# Antibody Fv designs against an XRE family transcriptional regulator

The target is a bacterial XRE family transcriptional regulator.

Target sequence (residues written without a prefix): MKLYGYRGKSNISGLRIRQARVKRKFSQEDLAKKLQLIGLDITQKTISNIENGNRIVPDYELQFYAKVLQVGILWLLGMTDDKS

Starting Fv (heavy chain H:, light chain L:, each numbered sequentially): VH: QVQLQQSGADLVRPGASVKLSCTASGFIITGDWMHWVKQRPEQGLEWIGRINVKKGEIKYAPKFQDKATLTADTSSNTAYLQLSSLTSEDTAVYYCGRNQALDSWGQGTTLTVSS VL: DIVMTQSQKLMSTSVGDRVSITCKASQIVSTDIAWYQQKPGQSPKPLIYLADILYTGVPDRFTGSGSGTDFTLTINNVQSDDLADYFCLQVNMDPYTFGAGTKLELK

Folding the sequences together gives this model.
């Protein structure tokens, strides 16, 4: 269920999550496993939905993506071109 | 803050069983993997297994499958390691650890098996 | 089982040096490696997870690198407080397996 929309998407970070994942040569399944190892219980299917803009990304999830993908939260949000 | 408090040192006879405890504070064990690790001076660190109460899953290293039993009590926020049919090979320090890449360790419990 | 090999059991160093401790997996483990520091009579202290992510509160003179089978823990500007045993751990597949450790001591 989509409770919020922003320019036709359920999130703004999904595109950069995909970009960072591909650059690190992780499959969506790899990313899901690494997130689970650090305490975010999330599936490959959910990552696919996030990356396609079809699932809301709560603010507390952003720190996990940033850590595993080694990028800054502001970069994930598109607020800077500086990945750090 | 996350803390894992383990039960005190124990001296037991060969052939007996022992149950070591690991009580968590600063988080609830139900939603995490709790691990157990054995350390001996000459043999180093050996992973025993892990338990996740929410998922209902327990995994053992093969060499500990017939030696160790992992349980947990969610009401006391405590994980347990039971060791059966004790021998001198079971003399070691035993650690519990939290599943975020074993990001928190208990202080260790020294078990001595002596006749 | 995946064997984690730390080829150097003992490394001698001086305060201020740069030291690299290596860990080699017998099979590909992606980046699913953690590093720990242990001092006598103490439990292991986590340093690094997922090969290169620093655990909160660990000084940034510790760094991790590697992927696949070859991993390195680097300590820049070694301090006397860094003299300890260092272990790697693979968490890629069960059973989880530790390296045998590398002791870092003063020359």

All structures and binding effects described here come from computation, not from experiment.

## Design 1

L:p.Val91Leu + L:p.Asn92Tyr + L:p.Met93Ser alters CDR-L3, where L:Val91 rests against Leu37, the L:Asn92 backbone hydrogen-bonds to Lys33, and L:Met93 has no stable contact. The design ranks better and becomes the incumbent. Both contacts persist, and L:Leu91 adds a backbone hydrogen bond to Lys33, which may anchor the loop more firmly.

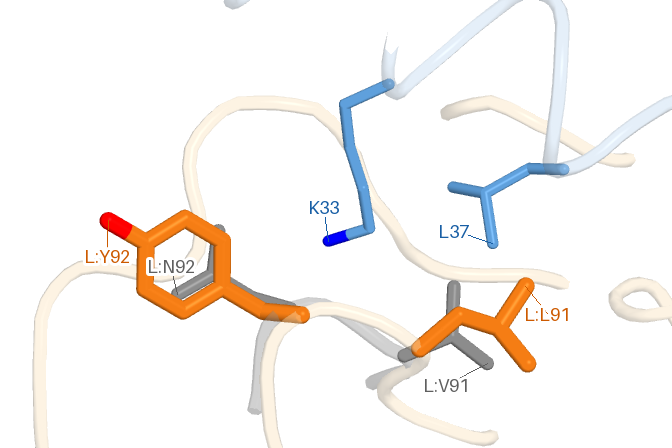
L:p.Val91Leu + L:p.Asn92Tyr beside Lys33 and Leu37, with old side chains gray, new ones orange and target residues blue. Each close-up shows one of several predicted models, with close polar atoms joined by dashes; only those that persist from model to model count as bonds in the text.

## Design 2

In L:p.Asp32Arg + L:p.Asp52Asn + L:p.Tyr92Asp, the outgoing L:Asp32 forms salt bridges with Lys33 and Lys34 and touches Leu37. L:Asp52 hydrogen-bonds to Gln70, and the L:Tyr92 backbone to Lys33. Predicted binding is far worse, and no reliable pose emerges. Arginine facing two lysines plausibly turns attraction into repulsion.

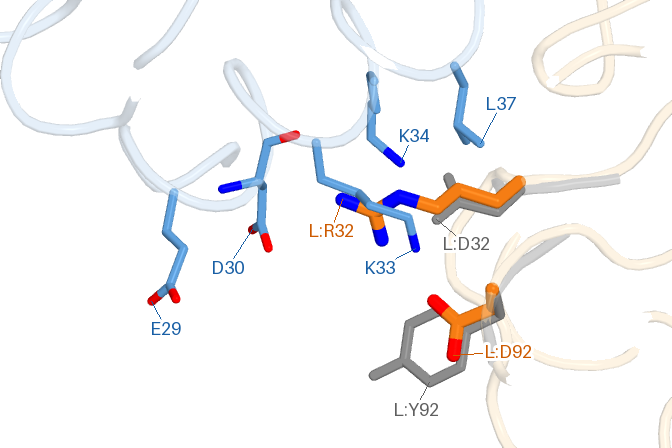
L:p.Asp32Arg + L:p.Tyr92Asp overlaid on the incumbent's pose, near Lys33 and Lys34.

## Design 3

H:p.Ile29Leu + L:p.Thr31Asp + L:p.Ile53Phe replaces, respectively, a noncontacting residue, a hydrogen-bond partner of Lys34 and a side chain lying against Lys67. It ranks far worse. The complex is too uncertain to show why, though phenylalanine may be too bulky beside Lys67.

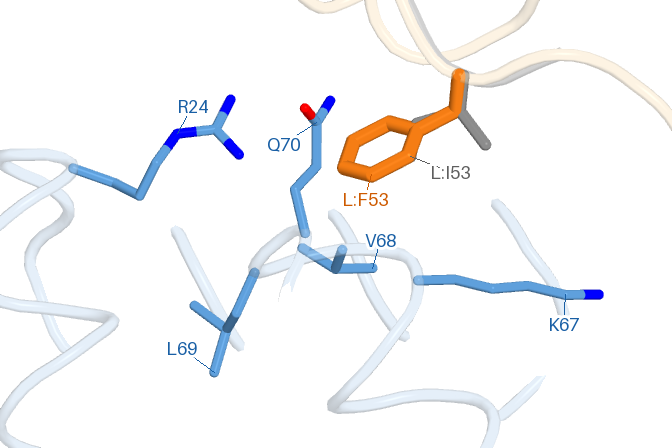
L:p.Ile53Phe overlaid on the incumbent's pose, near Lys67 and Gln70.

## Design 4

Before H:p.Ala101Leu + L:p.Asp52Asn + L:p.Ile53Leu, H:Ala101 only grazes Leu37, L:Asp52 hydrogen-bonds to Gln70, and L:Ile53 contacts Lys67. This design is predicted to bind far better and takes over as incumbent.

H:Leu101 covers Leu37 and Ile38, L:Asn52 keeps the Gln70 bond, and L:Leu53 reaches both Lys67 and Gln70. Burying more nonpolar surface probably outweighs the loss of the salt bridge between L:Asp32 and Lys33, although no single substitution can be credited.

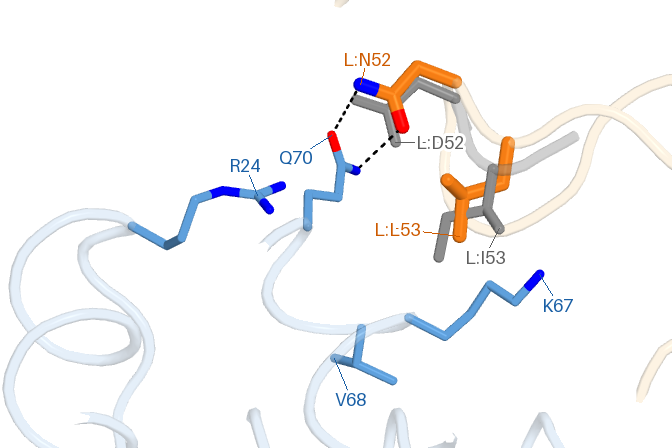
L:p.Ile53Leu + L:p.Asp52Asn with Arg24, Lys67 and Gln70.

## Design 5

H:p.Leu101Phe + L:p.Ser30Thr + L:p.Ser93Phe changes the leucine on Leu37 and Ile38, a serine hydrogen-bonded to Lys34, and a serine that brushes Lys33. The result ranks far worse and cannot be placed reliably. One or both aromatic rings may crowd the interface.

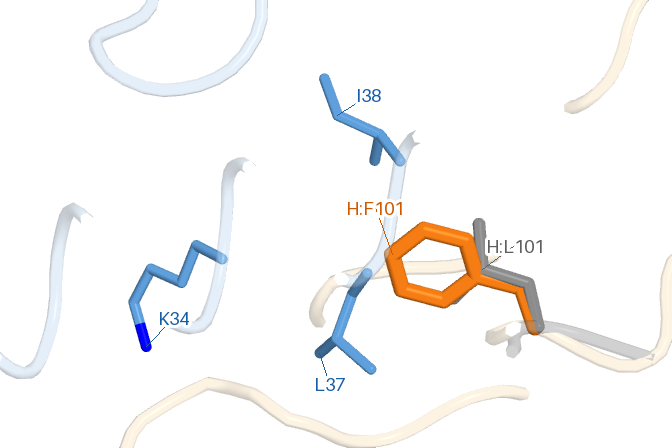
H:p.Leu101Phe overlaid on the incumbent's pose, near Leu37 and Ile38.

## Design 6

The substitutions are H:p.Trp33Tyr + L:p.Thr31Asp + L:p.Asp32Ile. H:Trp33 has no stable contact, L:Thr31 touches Phe26 and hydrogen-bonds to Lys34, and L:Asp32 pairs with Lys34 while touching Leu37. The design is predicted to bind far worse.

L:Asp31 forms salt bridges with Arg24 and Lys34, L:Ile32 lies against Lys33, Lys34 and Leu37, and L:Tyr49 gains Lys67. However, L:Leu91 loses Lys33 and Leu37, suggesting that the new contacts come at the expense of CDR-L3.

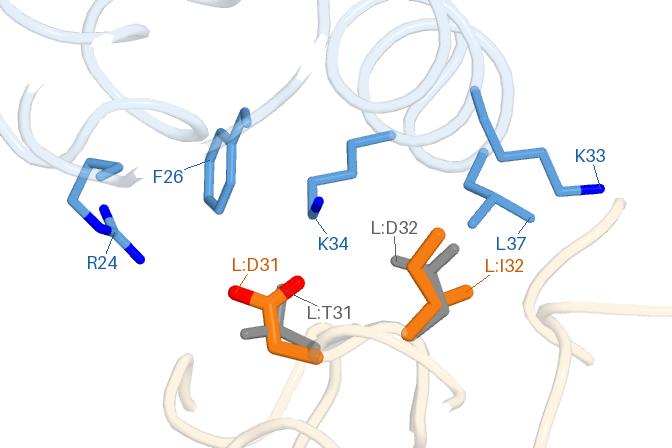
L:p.Asp32Ile + L:p.Thr31Asp with Arg24, Lys33, Lys34 and Leu37.

## Design 7

H:p.Val53Pro + H:p.Asn99Ser + L:p.Ile33Val involves three residues without lasting target contacts. It ranks about the same, and the incumbent stays. The replacements do not engage the target either, which likely explains the indifference.

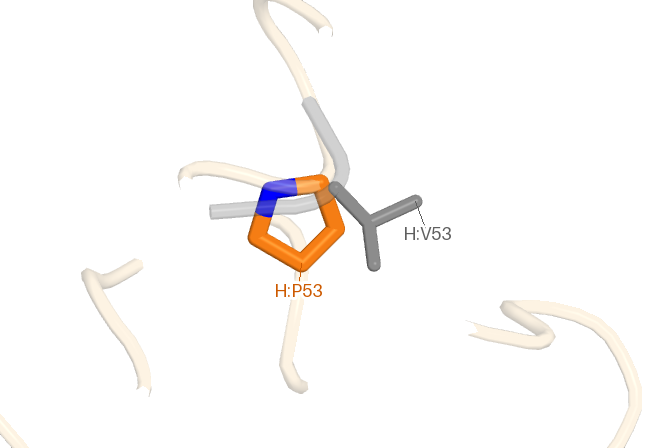
H:p.Val53Pro, with no target residue close enough to draw.

## Design 8

With L:p.Tyr49His + L:p.Leu53Trp + L:p.Leu91Val, the contacts involved are framework L:Tyr49 on Ile38, L:Leu53 on Lys67 and Gln70, and L:Leu91 on Lys33 and Leu37. The ranking is far worse.

L:Val91 keeps its contacts and L:Asp32 regains Lys33, but L:His49 leaves Ile38, L:Trp53 holds only Lys67, and L:Leu50 loses Lys34. Looser packing around CDR-L2 is a likely cause.

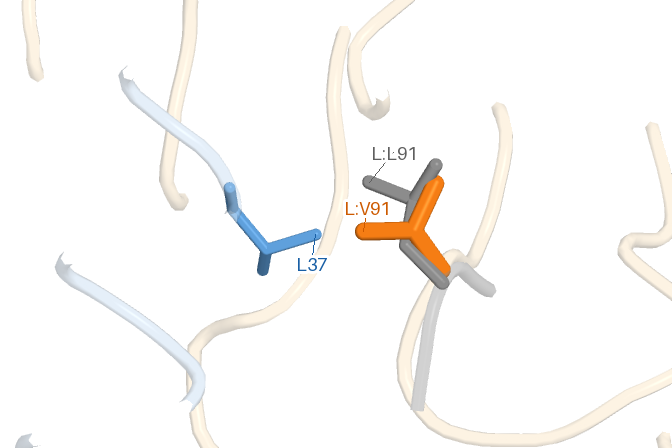
L:p.Leu91Val beside Leu37.

## Design 9

L:p.Asp32Leu + L:p.Tyr49Asp + L:p.Leu50Ile exchanges the aspartate at Lys34 and Leu37, the tyrosine on Ile38, and a leucine against Lys34. It is predicted to bind far worse, with no dependable pose. Removing a lysine's charge partner and putting a charge beside nonpolar Ile38 could both be costly.

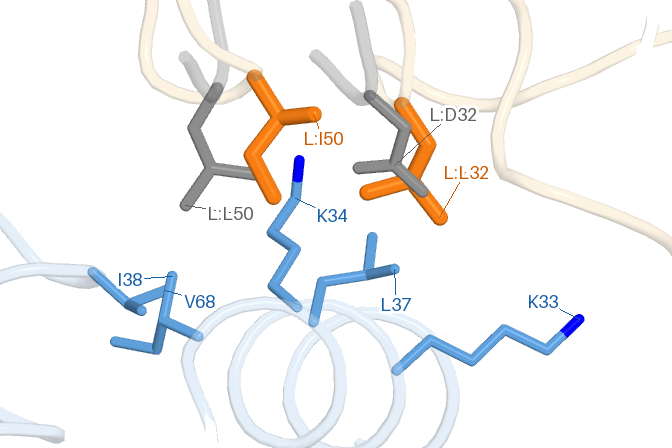
L:p.Leu50Ile + L:p.Asp32Leu with Lys34, Leu37 and Ile38.

## Design 10

H:p.Gln100Tyr + L:p.Leu53Trp + L:p.Tyr96Leu affects a glutamine resting on Leu37, the leucine spanning Lys67 and Gln70, and a tyrosine that just reaches Leu37. This combination ranks far worse. Its contacts cannot be assigned with confidence, but the larger rings may not fit.

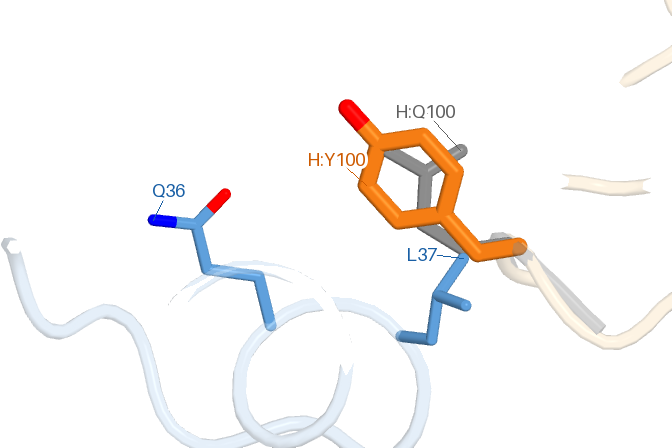
H:p.Gln100Tyr overlaid on the incumbent's pose, near Gln36 and Leu37.

## Design 11

In L:p.Tyr49Trp + L:p.Asn52Leu + L:p.Tyr96Leu, the old residues respectively cover Ile38, hydrogen-bond to Gln70 and graze Leu37. Binding is predicted to be far worse.

L:Trp49 scarcely reaches Ile38, and L:Leu96 makes no stable contact. L:Leu52 touches Gln70 without a hydrogen bond, while L:Leu53 loses Gln70. Extra hydrophobicity seems a poor replacement for fitted packing and a polar partner.

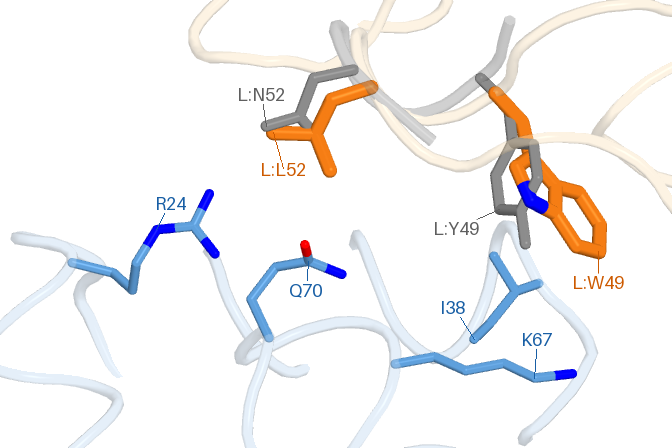
L:p.Asn52Leu + L:p.Tyr49Trp with Ile38, Lys67 and Gln70.

## Design 12

L:p.Tyr49Glu + L:p.Leu50Phe + L:p.Leu53Gln replaces the tyrosine on Ile38, the leucine on Lys34, and the leucine on Lys67 and Gln70. Against the incumbent it ranks far worse.

L:Glu49 forms a salt bridge with Lys67, L:Gln53 hydrogen-bonds to Lys67 and touches Gln70, and L:Phe50 spreads over Lys34, Leu37, Ile38 and Val68. L:Asp32 loses Leu37. These mostly richer contacts do not readily explain the result, though polar groups must shed water to pair and may gain little.

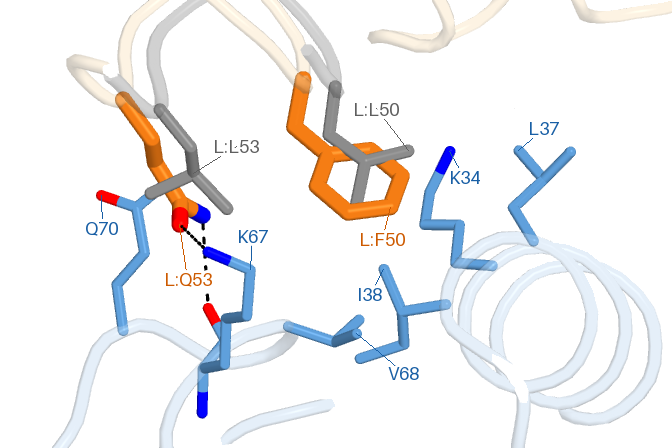
L:p.Leu50Phe + L:p.Leu53Gln with Lys34, Leu37, Lys67 and Gln70.

## Design 13

None of the residues changed by H:p.Val53Pro + H:p.Ile58Leu + L:p.Leu54Arg steadily touches the target. Predicted binding is essentially unchanged, so the incumbent remains. The new side chains also stay out of contact, which is probably why even an added charge is tolerated.

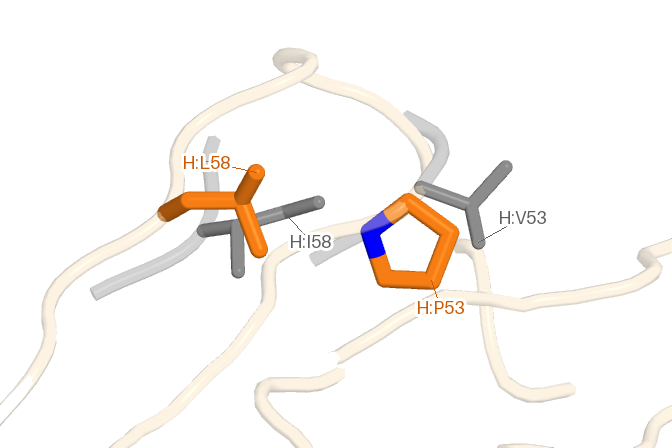
H:p.Val53Pro + H:p.Ile58Leu, with no target residue within drawing range.

## Design 14

L:p.Tyr49Met + L:p.Asn52Trp + L:p.Leu91Glu swaps the tyrosine on Ile38, the asparagine bonded to Gln70, and the leucine at Lys33 and Leu37. It ranks far worse.

L:Glu91 retains both contacts, L:Trp52 lies across Lys67, Val68 and Gln70, L:Asp32 regains Lys33, and L:Leu50 reaches Leu37. Yet L:Met49 hardly meets Ile38, and Gln70 loses both its hydrogen bond and L:Leu53. Those losses, or a carboxylate against Leu37, may dominate.

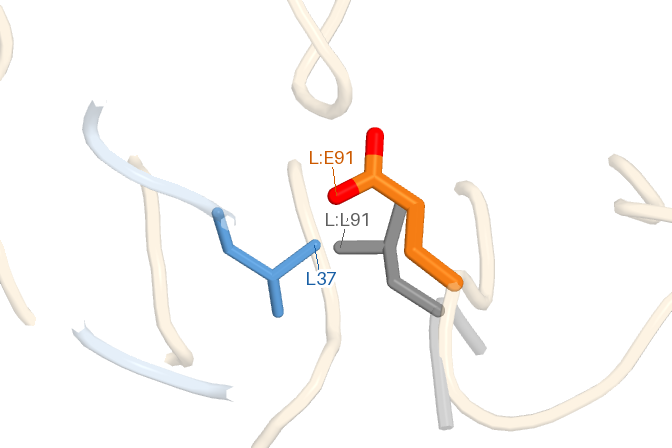
L:p.Leu91Glu beside Leu37.

## Design 15

Among the residues replaced in H:p.Leu102Met + L:p.Ser30Asp + L:p.Ile33Val, only L:Ser30 engages the target, by a hydrogen bond to Lys34. The design is predicted to bind far worse.

L:Asp30 forms a salt bridge with Lys34 and L:Asp32 regains Lys33, so the contacts leave the drop unexplained. Because design 7 tolerates L:p.Ile33Val, the other two substitutions are likelier causes.

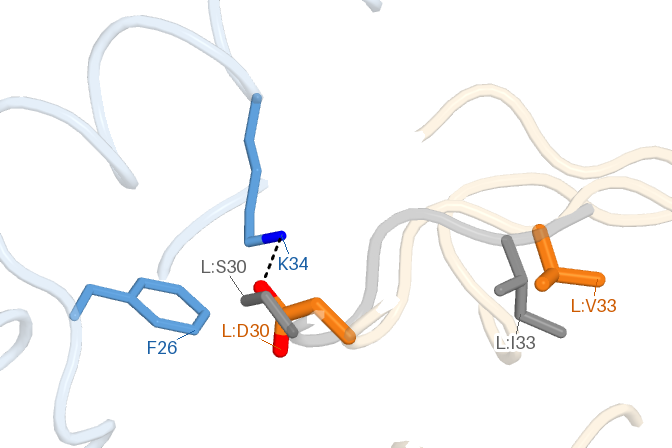
L:p.Ser30Asp + L:p.Ile33Val with Phe26 and Lys34.

## Design 16

L:p.Asp32Leu + L:p.Leu50Tyr + L:p.Tyr96His changes the aspartate at Lys34 and Leu37, the leucine against Lys34, and the tyrosine skimming Leu37. The design ranks far worse, and its pose shifts.

L:Leu32 and L:Tyr50 both pack around Lys34 and Leu37, while L:His96 has no stable contact. H:Asn99 meets Ile38, H:Gln100 bonds to the Leu37 backbone, and H:Asp103 pairs with Lys67. In exchange, H:Leu101 loses Leu37, L:Ser30 loses Lys34, and L:Tyr49 loses Ile38. The missing salt bridge at L:32 may help set the incumbent's orientation.

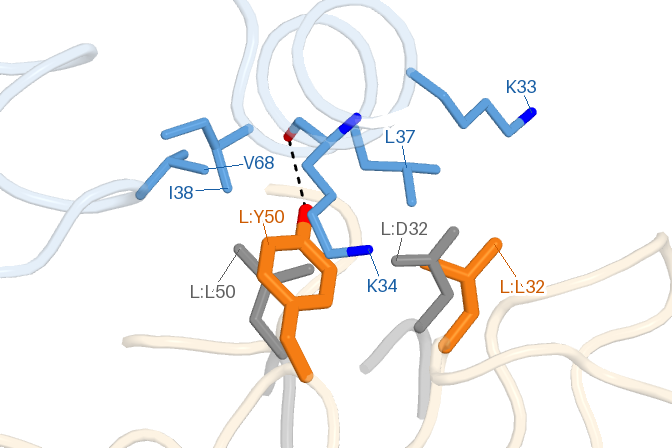
L:p.Leu50Tyr + L:p.Asp32Leu with Lys33, Lys34, Leu37 and Val68.

## Design 17

L:p.Asp32Pro + L:p.Leu50Phe + L:p.Leu91Phe replaces three residues that together hold Lys33, Lys34 and Leu37. Predicted binding is far worse, without a trustworthy pose. Proline removes the charge and may distort CDR-L1, and the two rings could crowd Leu37.

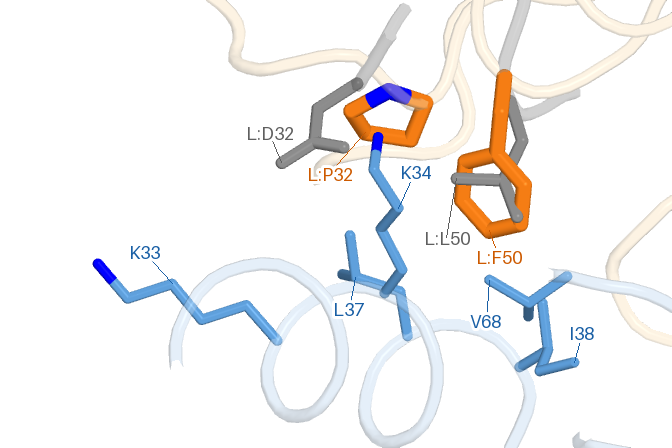
L:p.Leu50Phe + L:p.Asp32Pro with Lys33, Lys34 and Leu37.

## Design 18

Before H:p.Gln100Glu + L:p.Asp32Pro + L:p.Tyr92Arg, H:Gln100 touches Leu37, L:Asp32 engages Lys34 and Leu37, and the L:Tyr92 backbone bonds to Lys33. The variant ranks far worse, and its placement is uncertain. Losing an acid and adding arginine near the lysines is plausibly unfavorable.

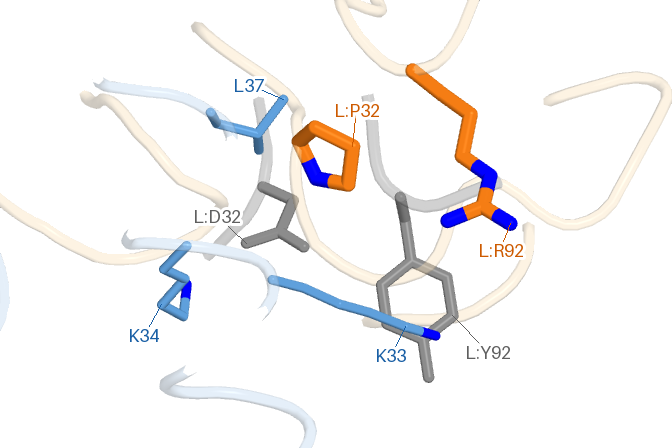
L:p.Asp32Pro + L:p.Tyr92Arg with Lys33, Lys34 and Leu37.

## The best design

Design 4 is the overall best, with a confidently modelled interface, and is predicted to bind far better than the start. It carries H:p.Ala101Leu + L:p.Asp52Asn + L:p.Ile53Leu + L:p.Val91Leu + L:p.Asn92Tyr + L:p.Met93Ser.

Final sequence: VH: QVQLQQSGADLVRPGASVKLSCTASGFIITGDWMHWVKQRPEQGLEWIGRINVKKGEIKYAPKFQDKATLTADTSSNTAYLQLSSLTSEDTAVYYCGRNQLLDSWGQGTTLTVSS VL: DIVMTQSQKLMSTSVGDRVSITCKASQIVSTDIAWYQQKPGQSPKPLIYLANLLYTGVPDRFTGSGSGTDFTLTINNVQSDDLADYFCLQLYSDPYTFGAGTKLELK

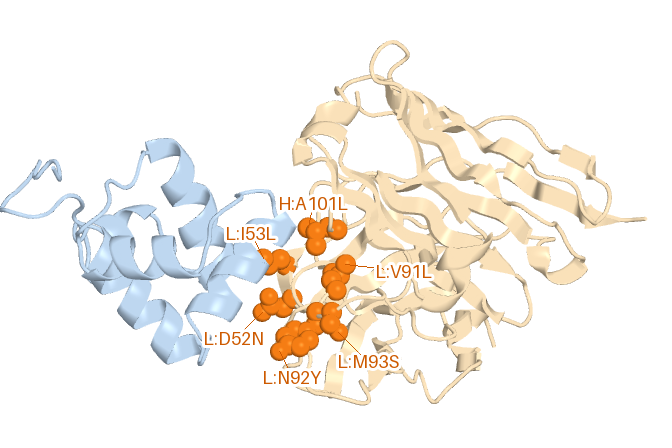
The final complex, with the target pale blue, the binder pale orange and side chains that differ from the start as orange spheres.

## What this target wants

The predictions favor fitted nonpolar cover over Leu37 and Ile38: leucines at H:101 and L:91, supported by H:Gln100 and the ring of L:Tyr49. At Lys34 they favor aspartate at L:32, the small hydroxyl side chains of L:Ser30 and L:Thr31, and packing from L:Leu50. Lys33 takes backbone hydrogen bonds from L:91 and L:92. Along Lys67 and Gln70, they favor leucine at L:53 and a small hydrogen-bonding residue at L:52. H:Lys55 pairs with Asp41, but its importance is untested.

The predictions argue against replacing L:Asp32 or L:Tyr49, adding aromatic bulk at L:50, L:53 or H:101, and adding acids at L:30 or L:31. Every design that does so ranks far worse, though always alongside other substitutions. Additional contacts, even salt bridges, do not by themselves mean better predicted binding.